# Designing a minibinder for a Halomonas peptidase M23 domain-containing protein

Target sequence: MLIQAREGMPVKAVHAGRVVFADWMRGFGNLLILDHGDQVMTLHAHLQQFHVEVGQAVSGGDTIGTVGTSGGHESSALYFEVRRNGDPIDPQAWIARR

Starting binder: DYHFVNSLFKLAKLFSPSKQKEVEKIVKKYKKEIEKKGKFTKKELKKIFNDFLKDIKKLFKKLGIKDFKSYENLFKIIFDLSQ

In silico complex, binder last:
């Protein structure tokens, strides 16, 4: 899911979790992955900066990074994805259950 | 192909320093195989990835790490994104 936002806008954790990946990846730029338990993970791509590091616990609403254009995007946006058991799922379905 | 292996090294940071060394040892094994051949089909990379998962699972059993499924899911995500 691609969410339009200005570069530098804060990206917040949608739920409590732990940072399991925070590094650059081709095609995604700066990629941040949170593990929320119950085999659910959230992916945040094209970030400008990370505000957290691998191993760090976060609460829902915590700022985890900033919106950017990293990884080849022409305009600033947040790429957001939810994965269950490693497979993509509808983010709205998972967020609505909370 | 180097992007996948480099991403695996980055994932080793999830582990305590002693466990990180064991994970990195396995990652280095598969890095060496990829460097020797140089080019791979998607099927060949999938086979290498599955063999990597088997080695990691065996390491987790040896080390007593109980939550292998969460790590397996993360490795699968990284593999998918590197394709």
């Amino acid at each position: 899911m691609l969410i339009q936002a200005r570069e530098g806008m804060p990206v917040k954790a949608v739920h409590a979790g732990r940072v399991v990946f925070a590094d650059w990846m081709r095609g995604f730029g700066n990629l941040l992955i949170l593990d929320h338990g119950d085999q659910v993970m959230t992916l945040h791509a094209h970030l400008q900066q990370f505000h957290v590091e691998v191993g760090q616990a976060v609460s829902g609403g915590d700022t985890i990074g900033t919106v950017g254009t990293s990884g080849g995007h022409e305009s600033s946006a947040l790429y957001f994805e939810v994965r269950r058991n490693g497979d993509p799922i509808d983010p709205q379905a998972w967020i609505a259950r909370r | 192909d180097y992007h996948f292996v480099n991403s695996l090294f980055k994932l080793a940071k999830l582990f305590s320093p002693s466990k990180q060394k064991e994970v990195e040892k396995i990652v280095k094994k598969y890095k060496k195989e990829i460097e020797k051949k140089g080019k791979f089909t998607k099927k060949e990379l999938k086979k290498i990835f599955n063999d990597f998962l088997k080695d990691i699972k065996k390491l987790f059993k040896k080390l007593g790490i109980k939550d292998f499924k969460s790590y397996e899911n993360l490795f699968k995500i990284i593999f998918d994104l590197s394709q």

Every structure and binding outcome here is predicted, not measured.

## Helices 1 and 4 against the target's strands

What happens if the binder changes L to F at position 14, Y to H at 71 and L to D at 74?

Result: Predicted binding is about the same, and the starting design remains the current lead. In a shifted pose, position 14 trades target V20 for R18 and G55, while 71 still has no steady partner. D74 keeps target M41 but loses V20 and I33 and sits near the like-charged D35, a cost that new contacts elsewhere may offset.

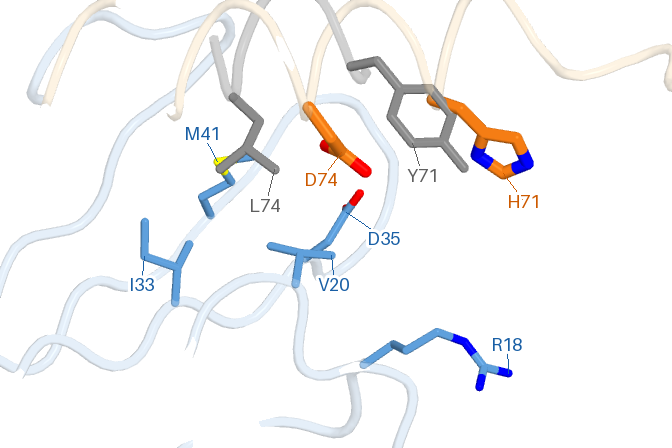
L to D at 74 and Y to H at 71, old side chains gray and new orange, with target V20, I33, D35 and M41 in blue. The close-ups each come from a single predicted structure, whose polar contacts are dashed; only those that persist from model to model count as bonds in the text.

What about H to Y at position 3, K to V at 10, I to T at 77 and D to N at 80?

Result: This variant is a far poorer predicted binder and cannot be placed reliably. In the current lead, K10 hydrogen-bonds to the target's W24 backbone, I77 rests against target M41 and L43, and D80 pairs with target R83. Disturbing these together may be too much.

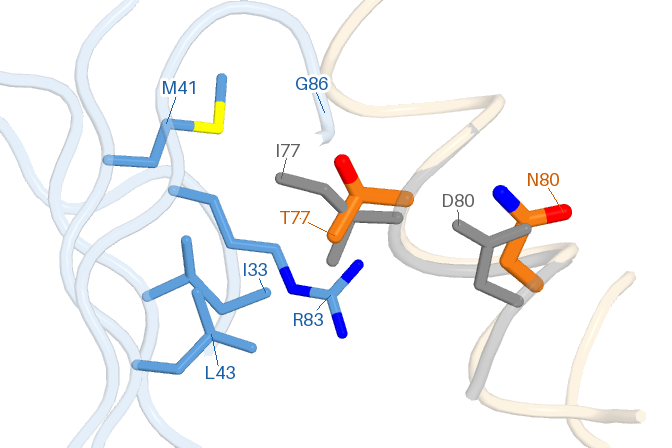
I to T at 77 and D to N at 80, with target M41, L43 and R83.

How does the binder take H to E at position 3, I to R at 77 and L to G at 81?

Result: The modelled interaction gets weaker. The pose moves, and E3 and R77 form salt bridges with target R26 and E81, respectively. However, R77 lies near the target's positive R83, and glycine cannot replace leucine's packing against target M25, F28 and L43. The new charge pairs apparently fail to compensate.

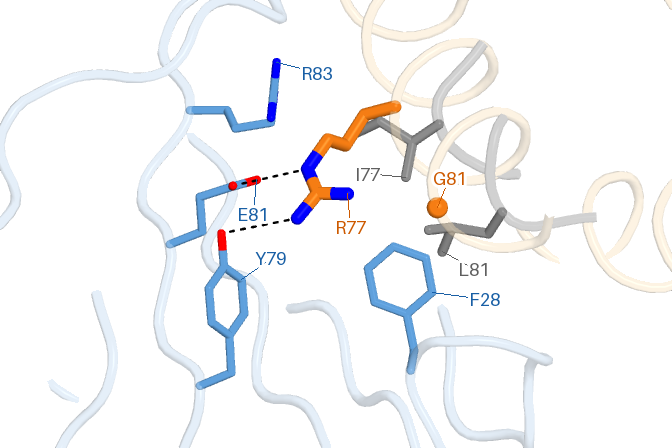
I to R at 77 and L to G at 81 near target F28, E81 and R83, with the old binder laid onto the new pose.

What follows from H to Y at position 3, L to V at 14, I to W at 77 and D to Y at 80?

Result: The variant is predicted to bind much more weakly, with no dependable pose. Two large rings may crowd the area around target R83, where I77 packs and D80 forms its salt bridge.

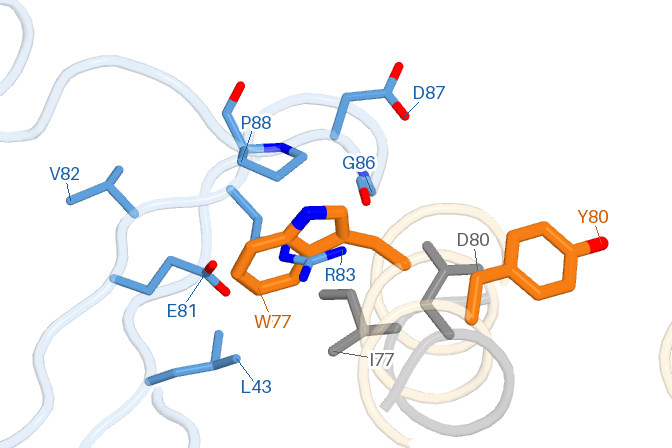
I to W at 77 and D to Y at 80, laid onto the earlier pose near target L43, R83 and G86.

And K to L at position 13, S to A at 70, N to L at 73 and L to Y at 81?

Result: These substitutions are predicted to destabilize the complex greatly, leaving its geometry uncertain. Leucine cannot keep K13's salt bridge to target D23, and may suit the target's N85–G86 loop less than polar N73 does. Tyrosine may also fit poorly where L81 sits.

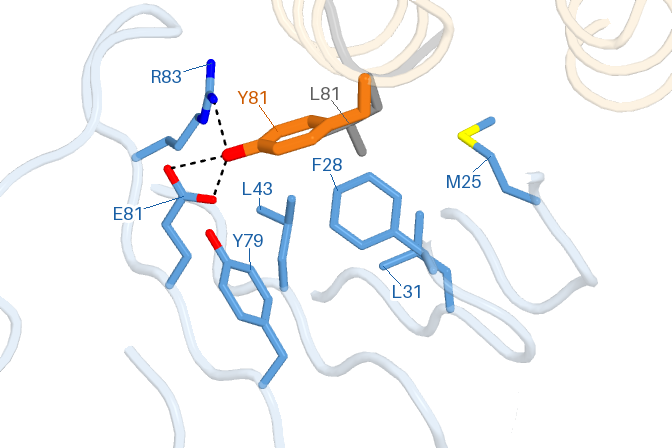
L to Y at 81, with target M25, F28 and L43.

## The rim of the interface and the scaffold behind it

What does S to M at position 70 do alone?

Result: The modelled interaction gets stronger, and this variant becomes the current lead. Serine only grazes target D35, Q39 and M41, whereas methionine lies against D35 and M41. Its longer, flexible side chain probably fills space that serine leaves empty. Binder K76 also gains a salt bridge to target D87.

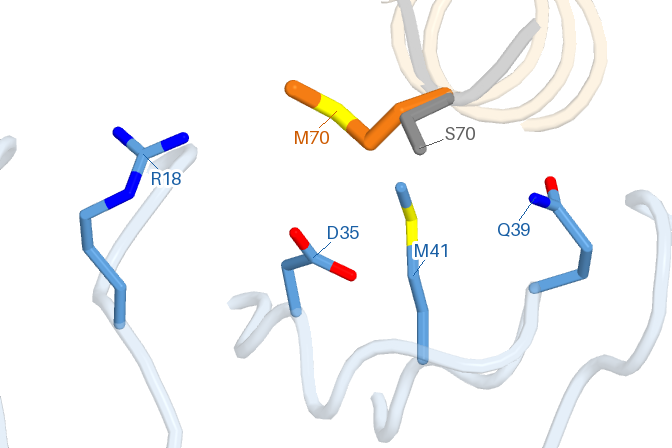
S to M at 70, with target D35, Q39 and M41.

Now what of D to Q at position 1, H to Y at 3, V to I at 5 and S to Q at 82?

Result: The variant is predicted to bind more tightly, and all four substitutions carry forward. Where serine merely brushes target M25, Q82 packs against it and hydrogen-bonds to the target's R26 backbone. Y3 keeps histidine's packing with R26 without its hydrogen bond, and positions 1 and 5 make no lasting contact. Glutamine's reach is a plausible explanation, though it is not tested alone.

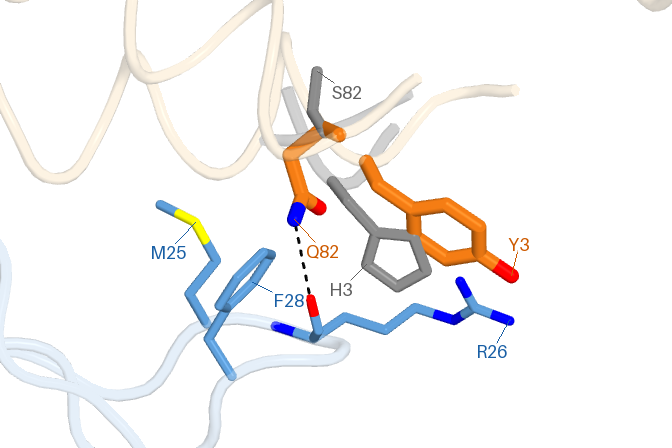
S to Q at 82 and H to Y at 3, with target M25, R26 and F28.

How does S to E at position 18 fare?

Result: Predicted binding is essentially unchanged, so the current lead stays. Neither side chain at this helix 2 position engages the target.

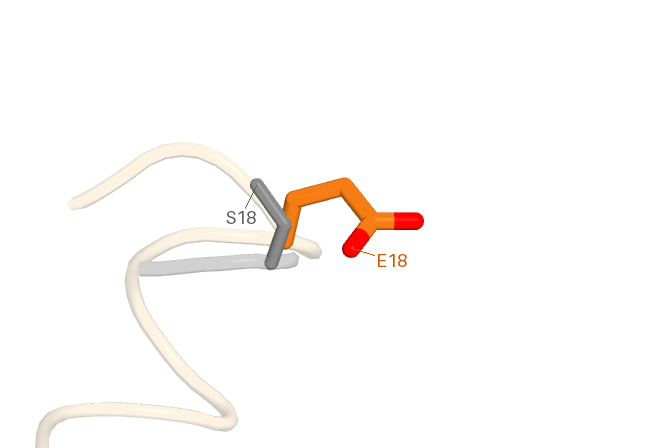
S to E at 18, with no target residue close enough to draw.

What comes of F to L at position 49, K to N at 54 and I to A at 65?

Result: The modelled interaction gets much weaker. None of these helix 3 and loop positions holds a target contact before or after, yet Y3 loses target R26 and K10 loses its bond to target W24. A change within the binder's fold may be repositioning helix 1.

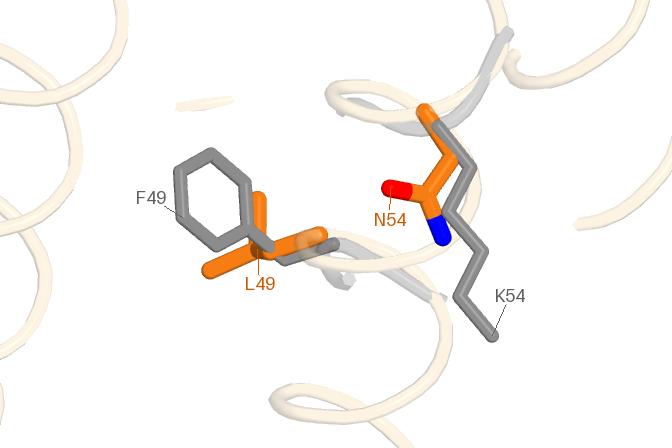
F to L at 49 and K to N at 54, with the old binder laid onto the new pose and no target residue nearby.

And I to A at position 65 by itself?

Result: This too is a far poorer predicted binder, so one substitution suffices for a large loss. Position 65 stays off the target, but K13 loses its salt bridge to target D23. Isoleucine's bulk may brace the binder in a way alanine cannot.

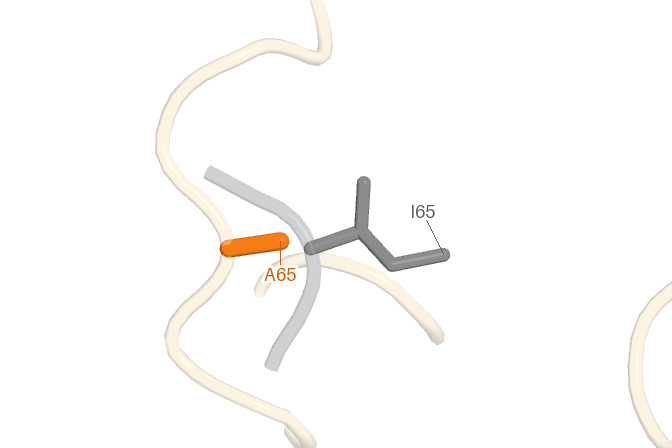
I to A at 65, with no target residue nearby.

## The target's nonpolar patch and its polar neighbours

What is the effect of L to K at position 81?

Result: It is predicted to destabilize the complex severely. Lysine keeps target F28, hydrogen-bonds to Y79 and forms a salt bridge with target E81. It also gives up target M25 and L43 and brings a positive charge near R83. Nonpolar packing seems worth more here than the polar bonds, perhaps because stripping water from a charge is costly.

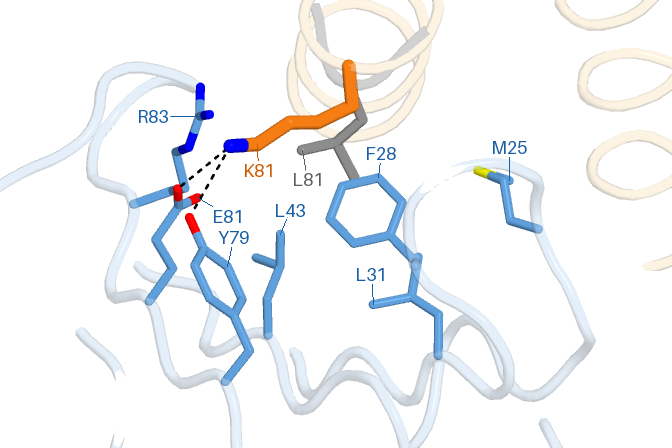
L to K at 81, with target F28, Y79, E81 and R83.

Where do Y to R at position 3, K to H at 10 and D to N at 80 take the design?

Result: It is predicted to bind far more weakly. R3 loses contact with target R26, plausibly through charge repulsion. H10 retains the bond to target W24 but loses F21 and the salt bridge to D23, while neutral N80 only skims target R83.

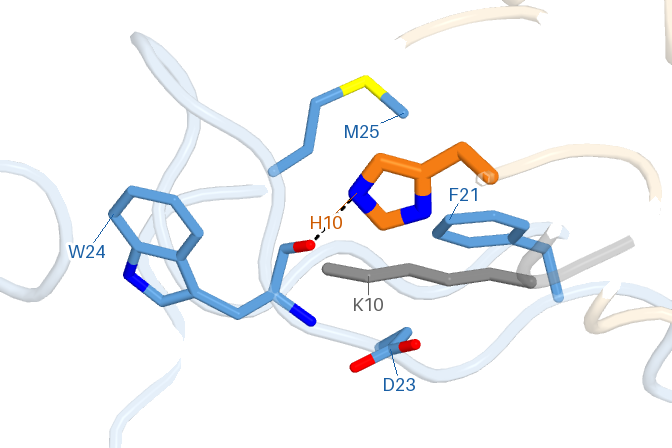
K to H at 10, with target F21, D23 and W24.

How about Y to I at position 3, with L to F at both 74 and 81?

Result: The modelled interaction gets far weaker. I3 still meets target R26, F74 exchanges target V20 for F21, and F81 loses target M25. Neighbouring binder Q82 loses its packing and hydrogen bond too. All three new side chains are nonpolar, which suggests that shape matters as well.

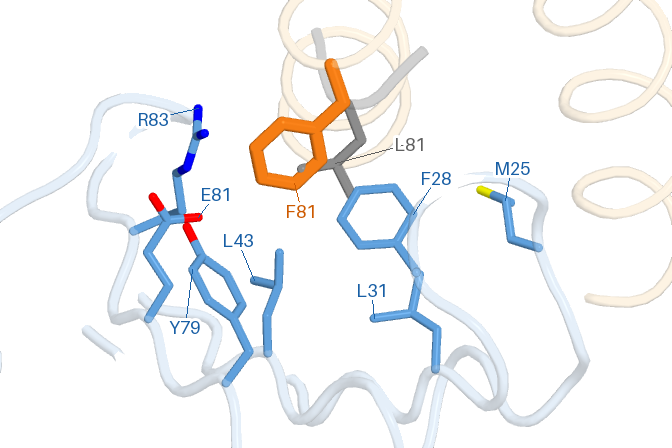
L to F at 81, with target M25, F28 and L43.

What would you expect from Y to L at position 3, K to L at 10, L to Y at 14 and L to Q at 81?

Result: This is a much poorer predicted binder. L3 keeps target R26, and Y14 gains hydrogen bonds to target A22 and D23. But L10 retains only target F21, Q81 retains only target F28, and binder L74 leaves target V20, I33 and M41. The lost packing probably outweighs the new bonds.

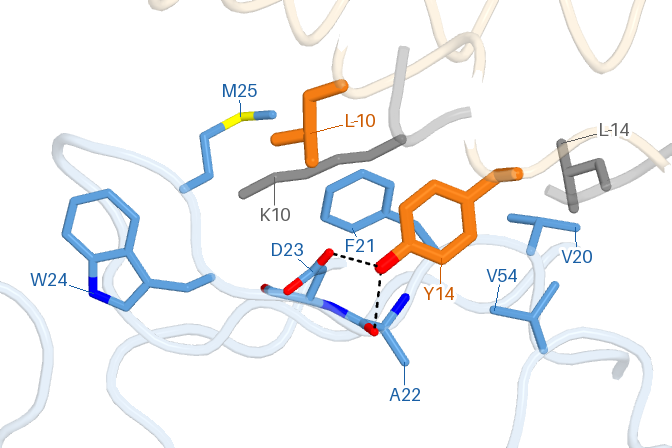
L to Y at 14 and K to L at 10, with target F21, A22 and D23.

What happens with Q to D at position 1, Y to H at 3, V to I at 27 and Q to L at 82?

Result: The variant is predicted to bind more weakly. D1 forms a salt bridge with target R26, H3 bonds to that residue's backbone, and position 27 stays off the target. L82 keeps target M25 but cannot make glutamine's hydrogen bond. That loss may contribute, as may the broken bonds from K10 and K13 to target W24 and D23.

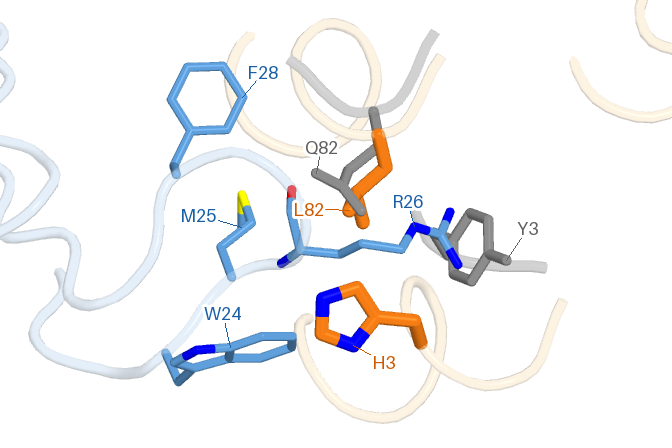
Q to L at 82 and Y to H at 3, with target W24, M25 and R26.

And with L to V at position 11, K to E at 13 and D to I at 80?

Result: The modelled interaction holds about level, and the current lead stands. V11 scarcely reaches target F21, and the salt bridges from positions 13 and 80 to target D23 and R83 vanish. They may be dispensable, or balanced by gains such as binder S7 meeting F21.

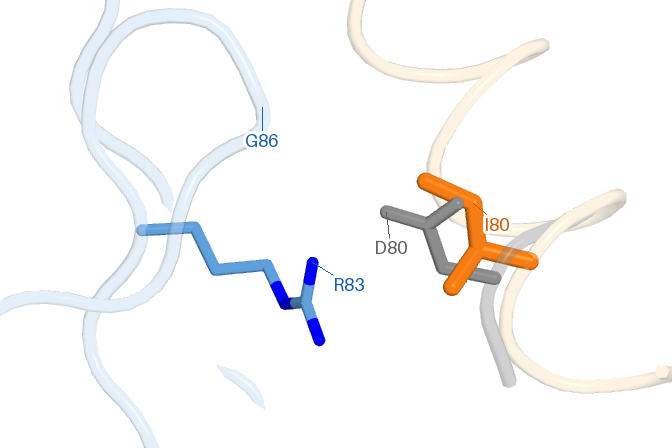
D to I at 80, with target R83 and G86.

What do L to F at position 11, L to N at 14, L to A at 74 and L to V at 81 do together?

Result: They are predicted to destabilize the complex sharply. N14 bonds to the target's V20 backbone, but F11 makes only glancing contact, A74 loses target V20 and I33, and V81 loses target L43. The shorter side chains probably leave the patch underfilled.

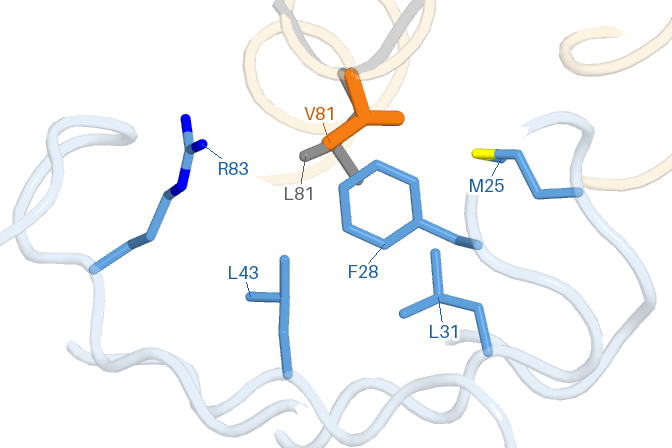
L to V at 81, with target M25, F28 and L43.

## Behind the binding face

How does the binder respond to L to F at position 8, S to E at 18 and T to S at 41?

Result: This variant is a better predicted binder and becomes the current lead. None of the three positions touches the target steadily, and although binder K69 gains target Q39, the contacts do not really explain the gain. Since E18 alone changes little, F8, S41 or the combination may be responsible.

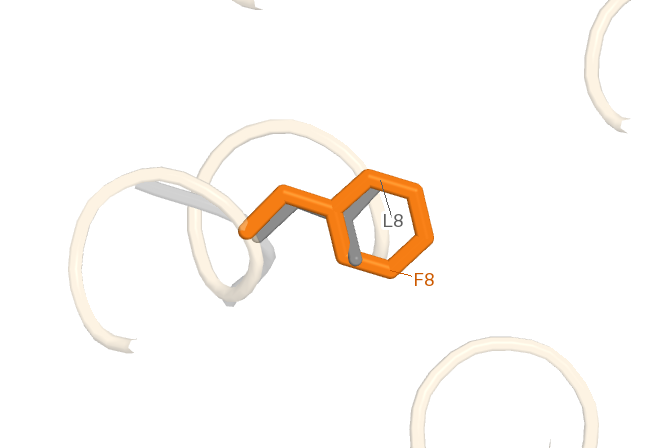
L to F at 8, with no target residue nearby.

In this background, what does I to A at position 65 do?

Result: The modelled interaction gets weaker, so isoleucine stays. Neither side chain contacts the target, yet K10 loses its packing against target F21 and D23, again suggesting an indirect effect through the fold.

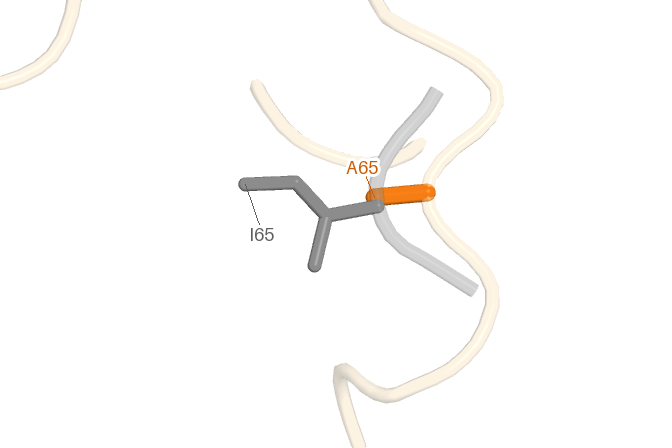
I to A at 65, with no target residue close enough to draw.

## The interface as a whole

The best design is a far better predicted binder than the start. It carries the new residues Q1, Y3, I5, F8, E18, S41, M70 and Q82.

Final binder: QYYFINSFFKLAKLFSPEKQKEVEKIVKKYKKEIEKKGKFSKKELKKIFNDFLKDIKKLFKKLGIKDFKMYENLFKIIFDLQQ

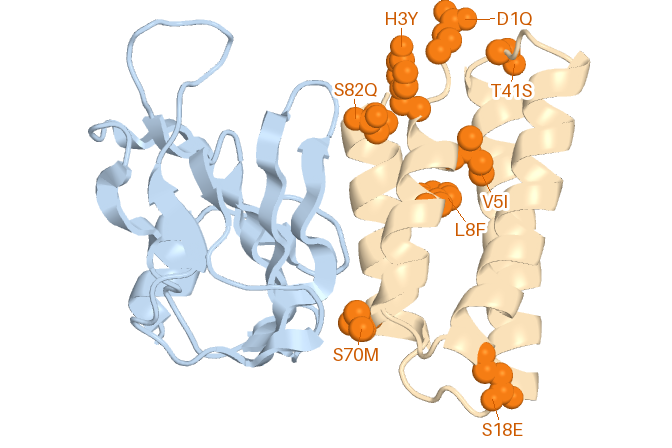
The final complex, target pale blue and binder pale orange, with side chains that differ from the start as orange spheres.

The predictions favor an aliphatic face on binder helix 4: M70 against target D35 and M41, I77 against M41 and L43, I78 against F21 and M25, and L81 against M25, F28 and L43. Every variant that replaces I77 or L81 fares worse, though only lysine at 81 is tested alone. Binder L74 extends this face, but one variant tolerates aspartate there.

Around that core, they favor long polar side chains that reach the target's backbone: K10 to target W24, with a salt bridge to D23, and Q82 to target R26. The salt bridges from binder positions 13 and 80 appear more negotiable. The predictions argue against charges, large rings or smaller side chains at 77 and 81, against trading nonpolar packing for polar bonds, and against trimming I65 to alanine, even though it makes no steady contact with the target.